# Designing a minibinder for a Chitinophaga lipocalin-like protein

The target was a lipocalin-like protein from Chitinophaga. Its binding site spanned several β-strands and neighbouring loops, where hydrophobic side chains lay among charged ones.

Target sequence, possibly one domain of the protein: MKRLLVLLIMFTGFVNVTHGQQEASDSIAILGEWNIFGVQAEMYSQQDGILLEKRSTDPRVEDGQLKMGIPQHIRFTEDSCFLGGREAIAGGYDLIRGGLLRVKQVINSRIPAIMKTYQYVLAPGVLTLTLPSVYYQDTGRGEAVKVVYQCQYKRN

Starting 63-residue minibinder: QYKVKFKNEDLAEDLIHYLYFNFDRIPLVAFDPKTKTYIVVLDDPNDEVLKIIELFLEAEEEQ

The predicted pose of the binder on its target:
Amino acid sequence: MKRLLVLLIMFTGFVNVTHGQQEASDSIAILGEWNIFGVQAEMYSQQDGILLEKRSTDPRVEDGQLKMGIPQHIRFTEDSCFLGGREAIAGGYDLIRGGLLRVKQVINSRIPAIMKTYQYVLAPGVLTLTLPSVYYQDTGRGEAVKVVYQCQYKRN
Amino acid sequence: QYKVKFKNEDLAEDLIHYLYFNFDRIPLVAFDPKTKTYIVVLDDPNDEVLKIIELFLEAEEEQ
């Protein structure tokens, strides 16, 4: 019985090691509360992918021109995250190989859960998220553009 | 070409991410400043996509 238990523990530990040490370390380091302190926006042409414009903004001084859903506060627990902003998002999450954060958002009981994928970079005391982006028709330019928001958070 | 209008920008973006993740579609968003609406534009929706769009529209009406 004790020999079987030791084998199970060793197998579980071996499997954890083979799943990538960066995600395991990040799953501990990401826990807790984070407050936004920086936002950079980059606008790209759909036609050729060239950077058209880059600007930094104060995330606390929100006008109607900033992307919707920039979370001002974030909380991670072991099984859930809370993205707090104009739209509050609460749900399960996964850290995935390659610096991806996948968040499961439930709107209501009739709509299947929405999977939103963020890019994340975690450094000591600093979390950087690249928000999911969409293409917008830019009336002034007469072309579709993609605005990429990169948001910086410090540990509370 | 199919167009669906939302007053809530968050719901319009949520629909786009749902369609991208589940149906590998890449819709476009246009903003109409006159009506303050967000127009999601996509091509050739099947019945399943149309049903999902209807659910998002109902969710907006219930807010």

All structures and effects on binding described here were computed, and none has been tested by experiment.

The binder met the site with helix 1, helix 2 and strand 2, whose backbone paired with a target strand. Each mutant was compared with the baseline, the best design so far, and its changes were carried forward only if it became the new baseline.

## 1. D10N

Binder D10, in helix 1, touched target M68 and formed a salt bridge with target R86, but also lay against the target's like-charged E87. D10N was predicted to be tolerated, without benefit, and the baseline stayed. N10 kept only the E87 contact. Removing the charge may have cancelled an attraction and a repulsion together.

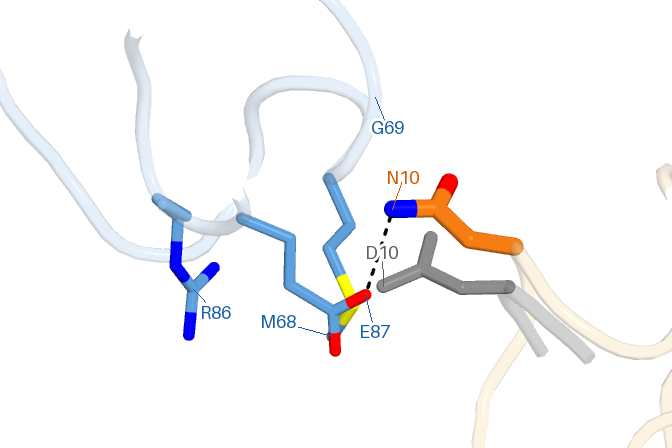
Binder change D10N, with the old side chain gray, the new one orange, and target M68, R86 and E87 blue. These views use one predicted model apiece and draw its polar contacts as dashes; a bond that most other predictions lack is treated as absent in the text.

## 2. E13F/I16V/P27Q/L55I

Binder E13 paired with target K67, I16 rested on target V134, P27 grazed target Y135, and L55 met target R110 and I111. The mutant was expected to be a much weaker binder. It could not be placed reliably on the target, so no contacts were available to single out a harmful change.

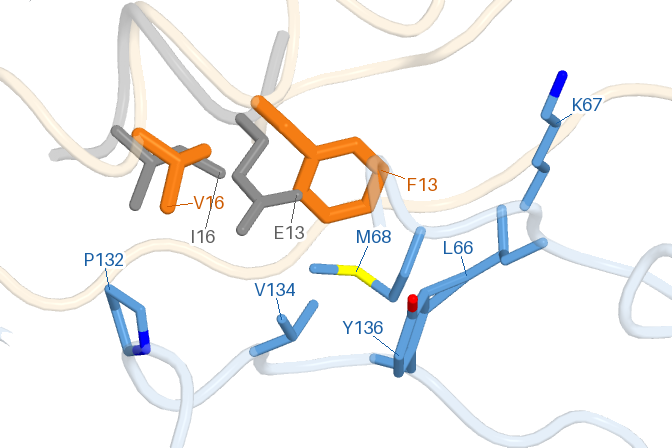
Binder changes E13F and I16V with target K67, M68 and V134.

## 3. E9M/D14E/A30V/I52T

In helix 1, binder E9 and D14 formed salt bridges with target R86 and K116, respectively. Binder A30 and I52 only brushed target Q137 and P112. This combination underperformed severely in silico, leaving its binding mode uncertain. Removing one acid and lengthening another may have upset both charge pairs, although neither change was isolated.

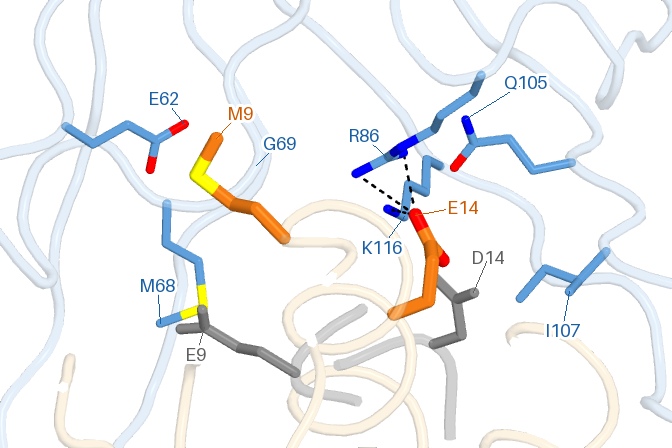
Binder changes D14E and E9M with target M68, R86, I107 and K116.

## 4. E58R

Binder E58, in helix 2, formed a salt bridge with target R110. Reversing its charge was predicted to be damaging. R58 scarcely reached R110, and binder L55 lost that contact too, although binder D14 gained a hydrogen bond to target Q105. Repulsion between the arginines probably loosened this edge of the interface.

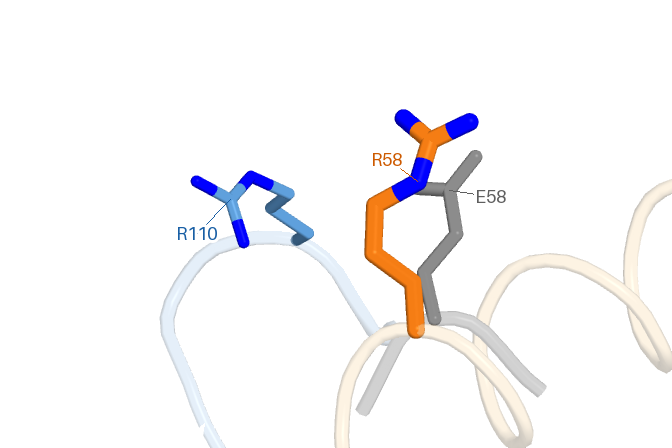
Binder change E58R with target R110.

## 5. D10S

This change shortened binder D10, the neighbour of target M68, R86 and E87. The mutant underperformed in silico and gave no dependable bound structure. Since neutral asparagine had been tolerated, charge loss alone was an unlikely cause. Serine may have been too short to preserve the packing.

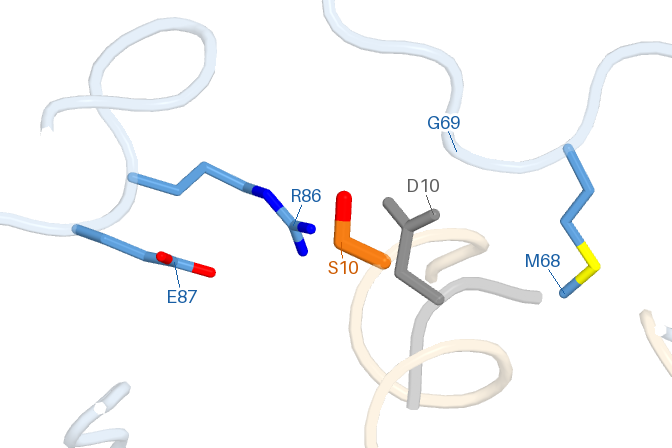
Binder change D10S with target M68, R86 and E87.

## 6. E9Q/L11I/E13R/L28F

Binder E9 and E13 paired with target R86 and K67, while binder L11 and L28 touched target I107 and Y135. A weaker binder was expected from these changes. In a shifted pose, Q9 and R13 hydrogen-bonded to the backbone of target G69, F28 met target Q137, and I11 had no consistent partner. The lost salt bridges, with R13 now near the target's positive K116, may have outweighed the new bonds.

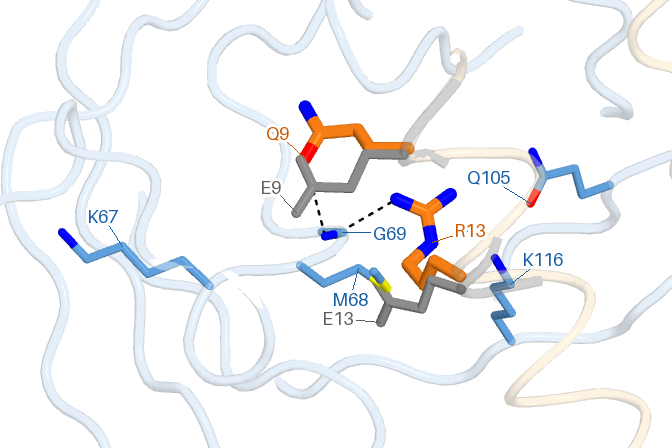
Binder changes E13R and E9Q with target K67, G69 and K116, the old binder superimposed on the new pose.

## 7. H17M

Binder H17, in helix 1, lay against target P132. Methionine here was predicted to be damaging. M17 still touched P132, but binder F21, a helical turn away, lost its contact with target M115. A flexible chain may have supported the neighbouring packing less well than the histidine ring.

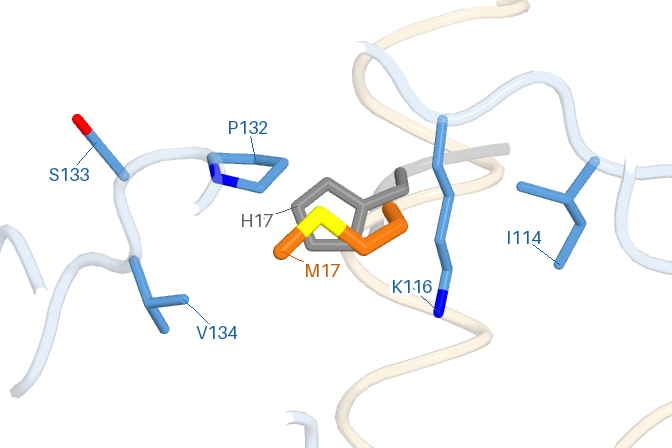
Binder change H17M with target I114, K116 and P132.

## 8. H17Q/Y18P/V29I/P33K

Binder H17 touched target P132, and Y18 covered target P112 and I114. Binder V29 made backbone hydrogen bonds with target Y135 and Q137, whereas P33 had no lasting contact. In silico, the mutant underperformed, and its position on the target was unresolved. Proline was a plausible culprit, since it removed an aromatic ring and tends to break helices, but it was not tested alone.

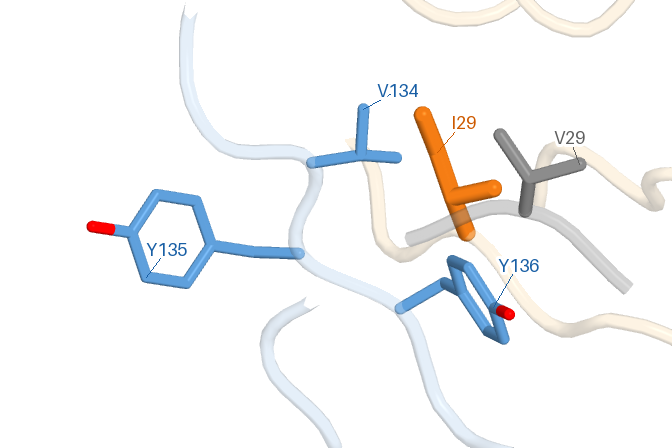
Binder change V29I with target V134, Y135 and Y136.

## 9. H17Y/F21V/L28I/F56A

Binder H17, F21 and L28 contacted target P132, M115 and Y135, respectively, and binder F56 sat against target I107, I111 and I114. Together the changes were predicted to be highly damaging. No trustworthy complex emerged, but shrinking two phenylalanines probably stripped away useful hydrophobic surface.

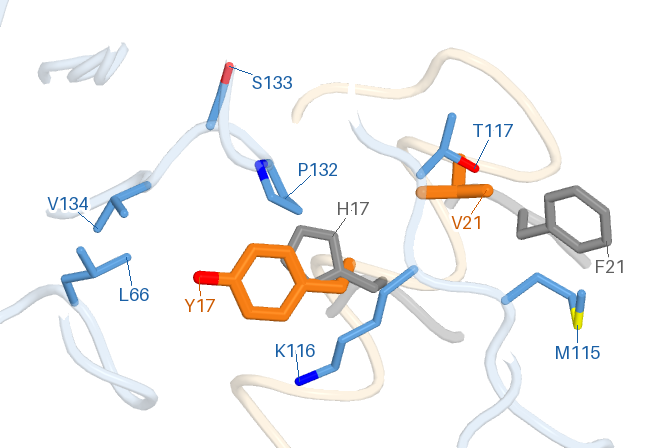
Binder changes H17Y and F21V with target M115, K116 and P132.

## 10. L55Y

Binder L55, in helix 2, leaned on target R110 and I111. The tyrosine mutant was expected to be a weaker binder. Its placement was too uncertain to show why, though a rigid ring might have fitted this loop less readily than leucine.

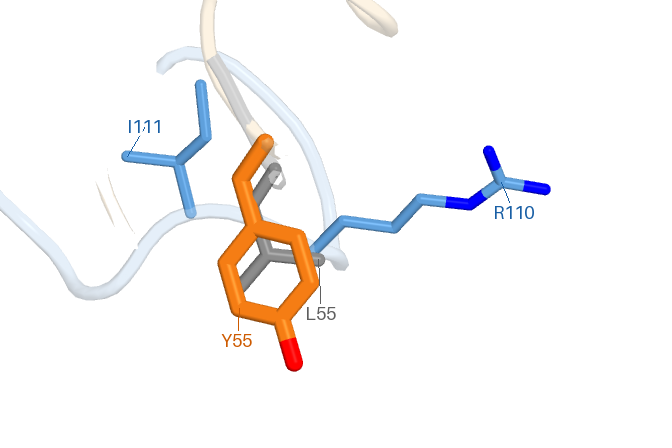
Binder change L55Y with target R110 and I111.

## 11. D10R

This change reversed the charge of binder D10, which lay beside target M68, R86 and E87. It underperformed in silico. R10 only skimmed target L83, E87 and I89, and binder E13 lost its salt bridge with target K67. Taken with the asparagine and serine mutants, this suggested that position 10 preferred a side chain of roughly aspartate's size.

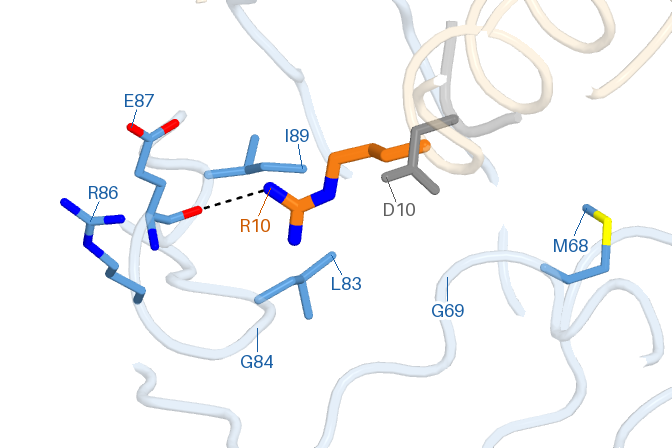
Binder change D10R with target L83, R86, E87 and I89.

## 12. F6I

Binder F6, in strand 1, made no persistent contact with the target. Isoleucine was predicted to be advantageous, and F6I entered the baseline.

I6 had no regular target partner either, but the pose shifted. Binder D10 left target E87 and packed against target R86, binder E13 formed a salt bridge with R86, and binder D14 hydrogen-bonded to target Q105. Binder E9 lost touch with target M68. The benefit was presumably indirect, perhaps arising from altered packing within the binder that reseated helix 1.

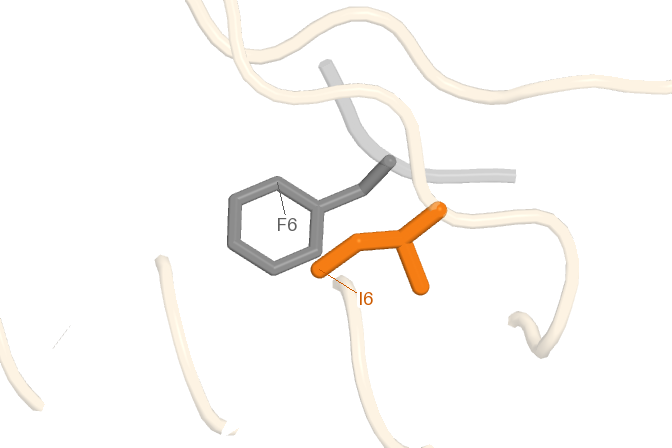
Binder change F6I, with no target residue near enough to be drawn.

## 13. E13D/L28K/I52V/L55Y

Binder E13 now met target M68 and R86, and L28 lay along target Y135, Y136 and Q137. Binder I52 touched target P112, and L55 touched target R110 and I111. The mutant was expected to be a far weaker binder.

The pose moved, and D13 paired with target K116, which lost its contacts with binder H17. K28 retained only Q137 and V52 disengaged, although Y55 kept its packing and added a backbone hydrogen bond with target N108. Rearranged charge pairs and poorer strand packing may both have contributed.

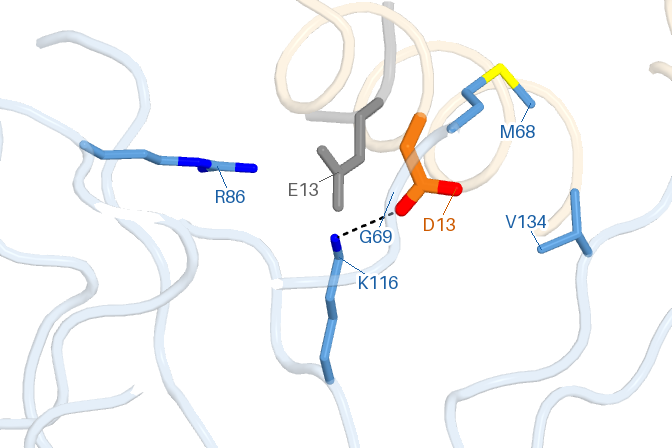
Binder change E13D with target M68, G69, R86 and K116.

## 14. I16Y

Binder I16, in helix 1, rested against target M68. The tyrosine mutant outperformed the baseline in silico and replaced it, carrying F6I/I16Y. Y16 packed against target V134 and hydrogen-bonded to the backbone of target S133 and Y135. Binder N22 gained a bond to the backbone of target M115, while binder Y20 and Y38 lost contacts. Tyrosine's reach and hydroxyl group probably allowed the helix to engage the target strand.

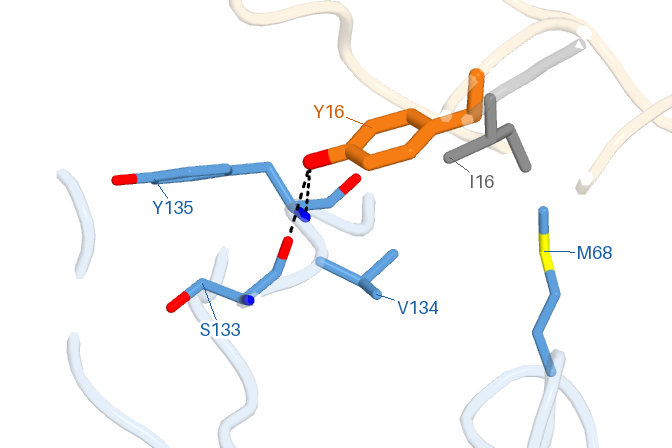
Binder change I16Y with target M68, S133, V134 and Y135.

## 15. L28K/V29I/A30E/L55E

In strand 2, binder L28 touched target Y135 and Y136, V29 paired with the target backbone, and A30 grazed target Q137. Binder L55 met target R110 and I111. These changes were predicted to be severely damaging, and no reliable pose was found. Three new charges at formerly nonpolar positions may have been costly to remove from water.

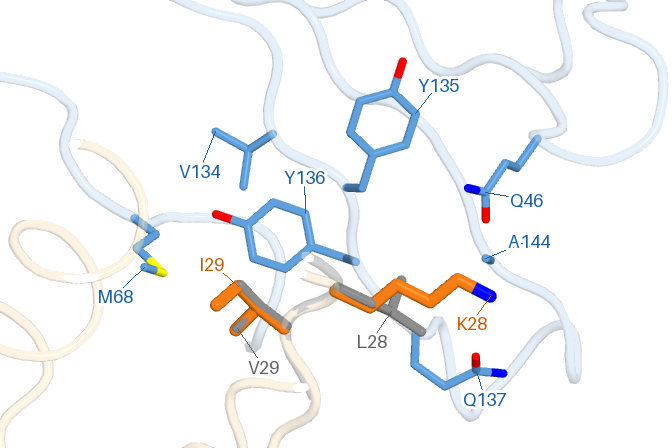
Binder changes V29I and L28K with target Y135, Y136 and Q137, the mutant superimposed on the earlier design's pose.

## 16. D14S

Binder D14 formed a salt bridge with target R86, hydrogen-bonded to target Q105 and touched target I107. With serine here, a much weaker binder was expected. S14 kept only the Q105 bond. Binder H17 also lost target I114 and K116, and binder Y16 lost its bond to target S133. New contacts from binder E9 and L11 did not compensate, suggesting that the carboxylate helped anchor helix 1.

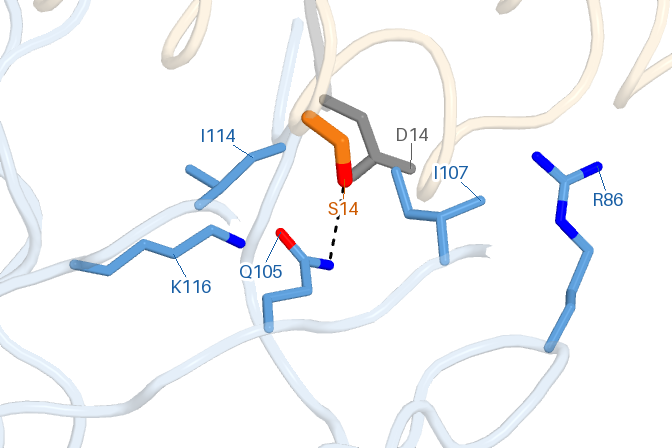
Binder change D14S with target R86, Q105 and I107.

## 17. Y18A/A30S/F56A/E58Q

Binder Y18 and F56 together covered target I107, I111, P112 and I114. Binder E58 paired with target R110, and A30 lightly touched target Q137. The mutant underperformed by a wide margin in silico and lacked a well-defined binding mode. Losing two rings and a charge probably weakened the hold on this region, though their shares could not be separated.

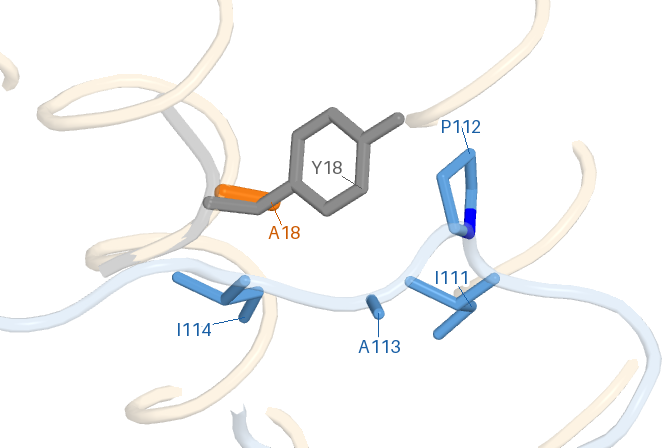
Binder change Y18A with target I111, P112 and I114.

## 18. E13F/Y16I/F23L/V29I

Binder E13 contacted target M68, G69 and R86, and Y16 bonded to the backbone of target S133 and Y135. Binder F23 had no stable target contact, while V29 touched target M68 and paired with the target strand. The mutant was expected to be a stronger binder and became the baseline.

F13 spread across target M68, G69 and V134, and I29 kept the strand pairing while packing against target Y136. Neither I16 nor L23 held a target contact, but binder E9 and Y38 regained M68. Hydrophobic packing may have more than replaced the lost polar bonds, although no single change could be credited. E13F and V29I had both appeared in underperforming mutants, so their value may have depended on context or been masked by accompanying changes.

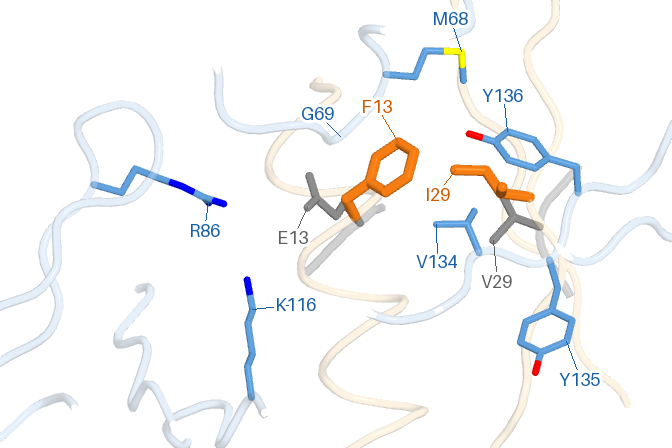
Binder changes V29I and E13F with target M68, G69, V134 and Y136.

## The final design and the target's preferences

Mutant 18 was the best design overall and was expected to be a far stronger binder than the start, with a confidently modelled interface. It carried F6I/E13F/F23L/V29I, position 16 having returned to isoleucine.

Final sequence: QYKVKIKNEDLAFDLIHYLYFNLDRIPLIAFDPKTKTYIVVLDDPNDEVLKIIELFLEAEEEQ

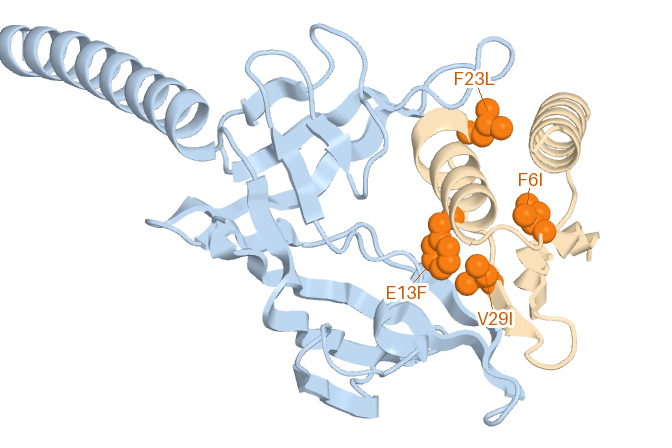
The final complex, with the target pale blue, the binder pale orange, and side chains that differ from the start as orange spheres.

On binder helix 1, the predictions favored aspartate at 14 for target R86 and Q105, an aspartate-sized residue at 10, and histidine at 17 beside target K116. Aromatic binder residues surrounded these polar contacts: F13 against target M68 and V134, F21 against target M115 and P132, and Y18, with F56 of helix 2, over the target patch around I111. Evidence for these rings came only from contacts and combined changes.

Elsewhere, the predictions favored nonpolar binder residues at 28 and 29, on a strand paired with target Y135 and Q137, and leucine at 55 with acidic residues at 58 and 62 around target R110. Isoleucine at binder position 6 appeared to help from outside the interface. They disfavored serine at binder positions 10 or 14, arginine at 10 or 58, methionine at 17 and tyrosine at 55, as well as combinations that removed the interface rings at 18, 21 or 56 or put charges on strand 2.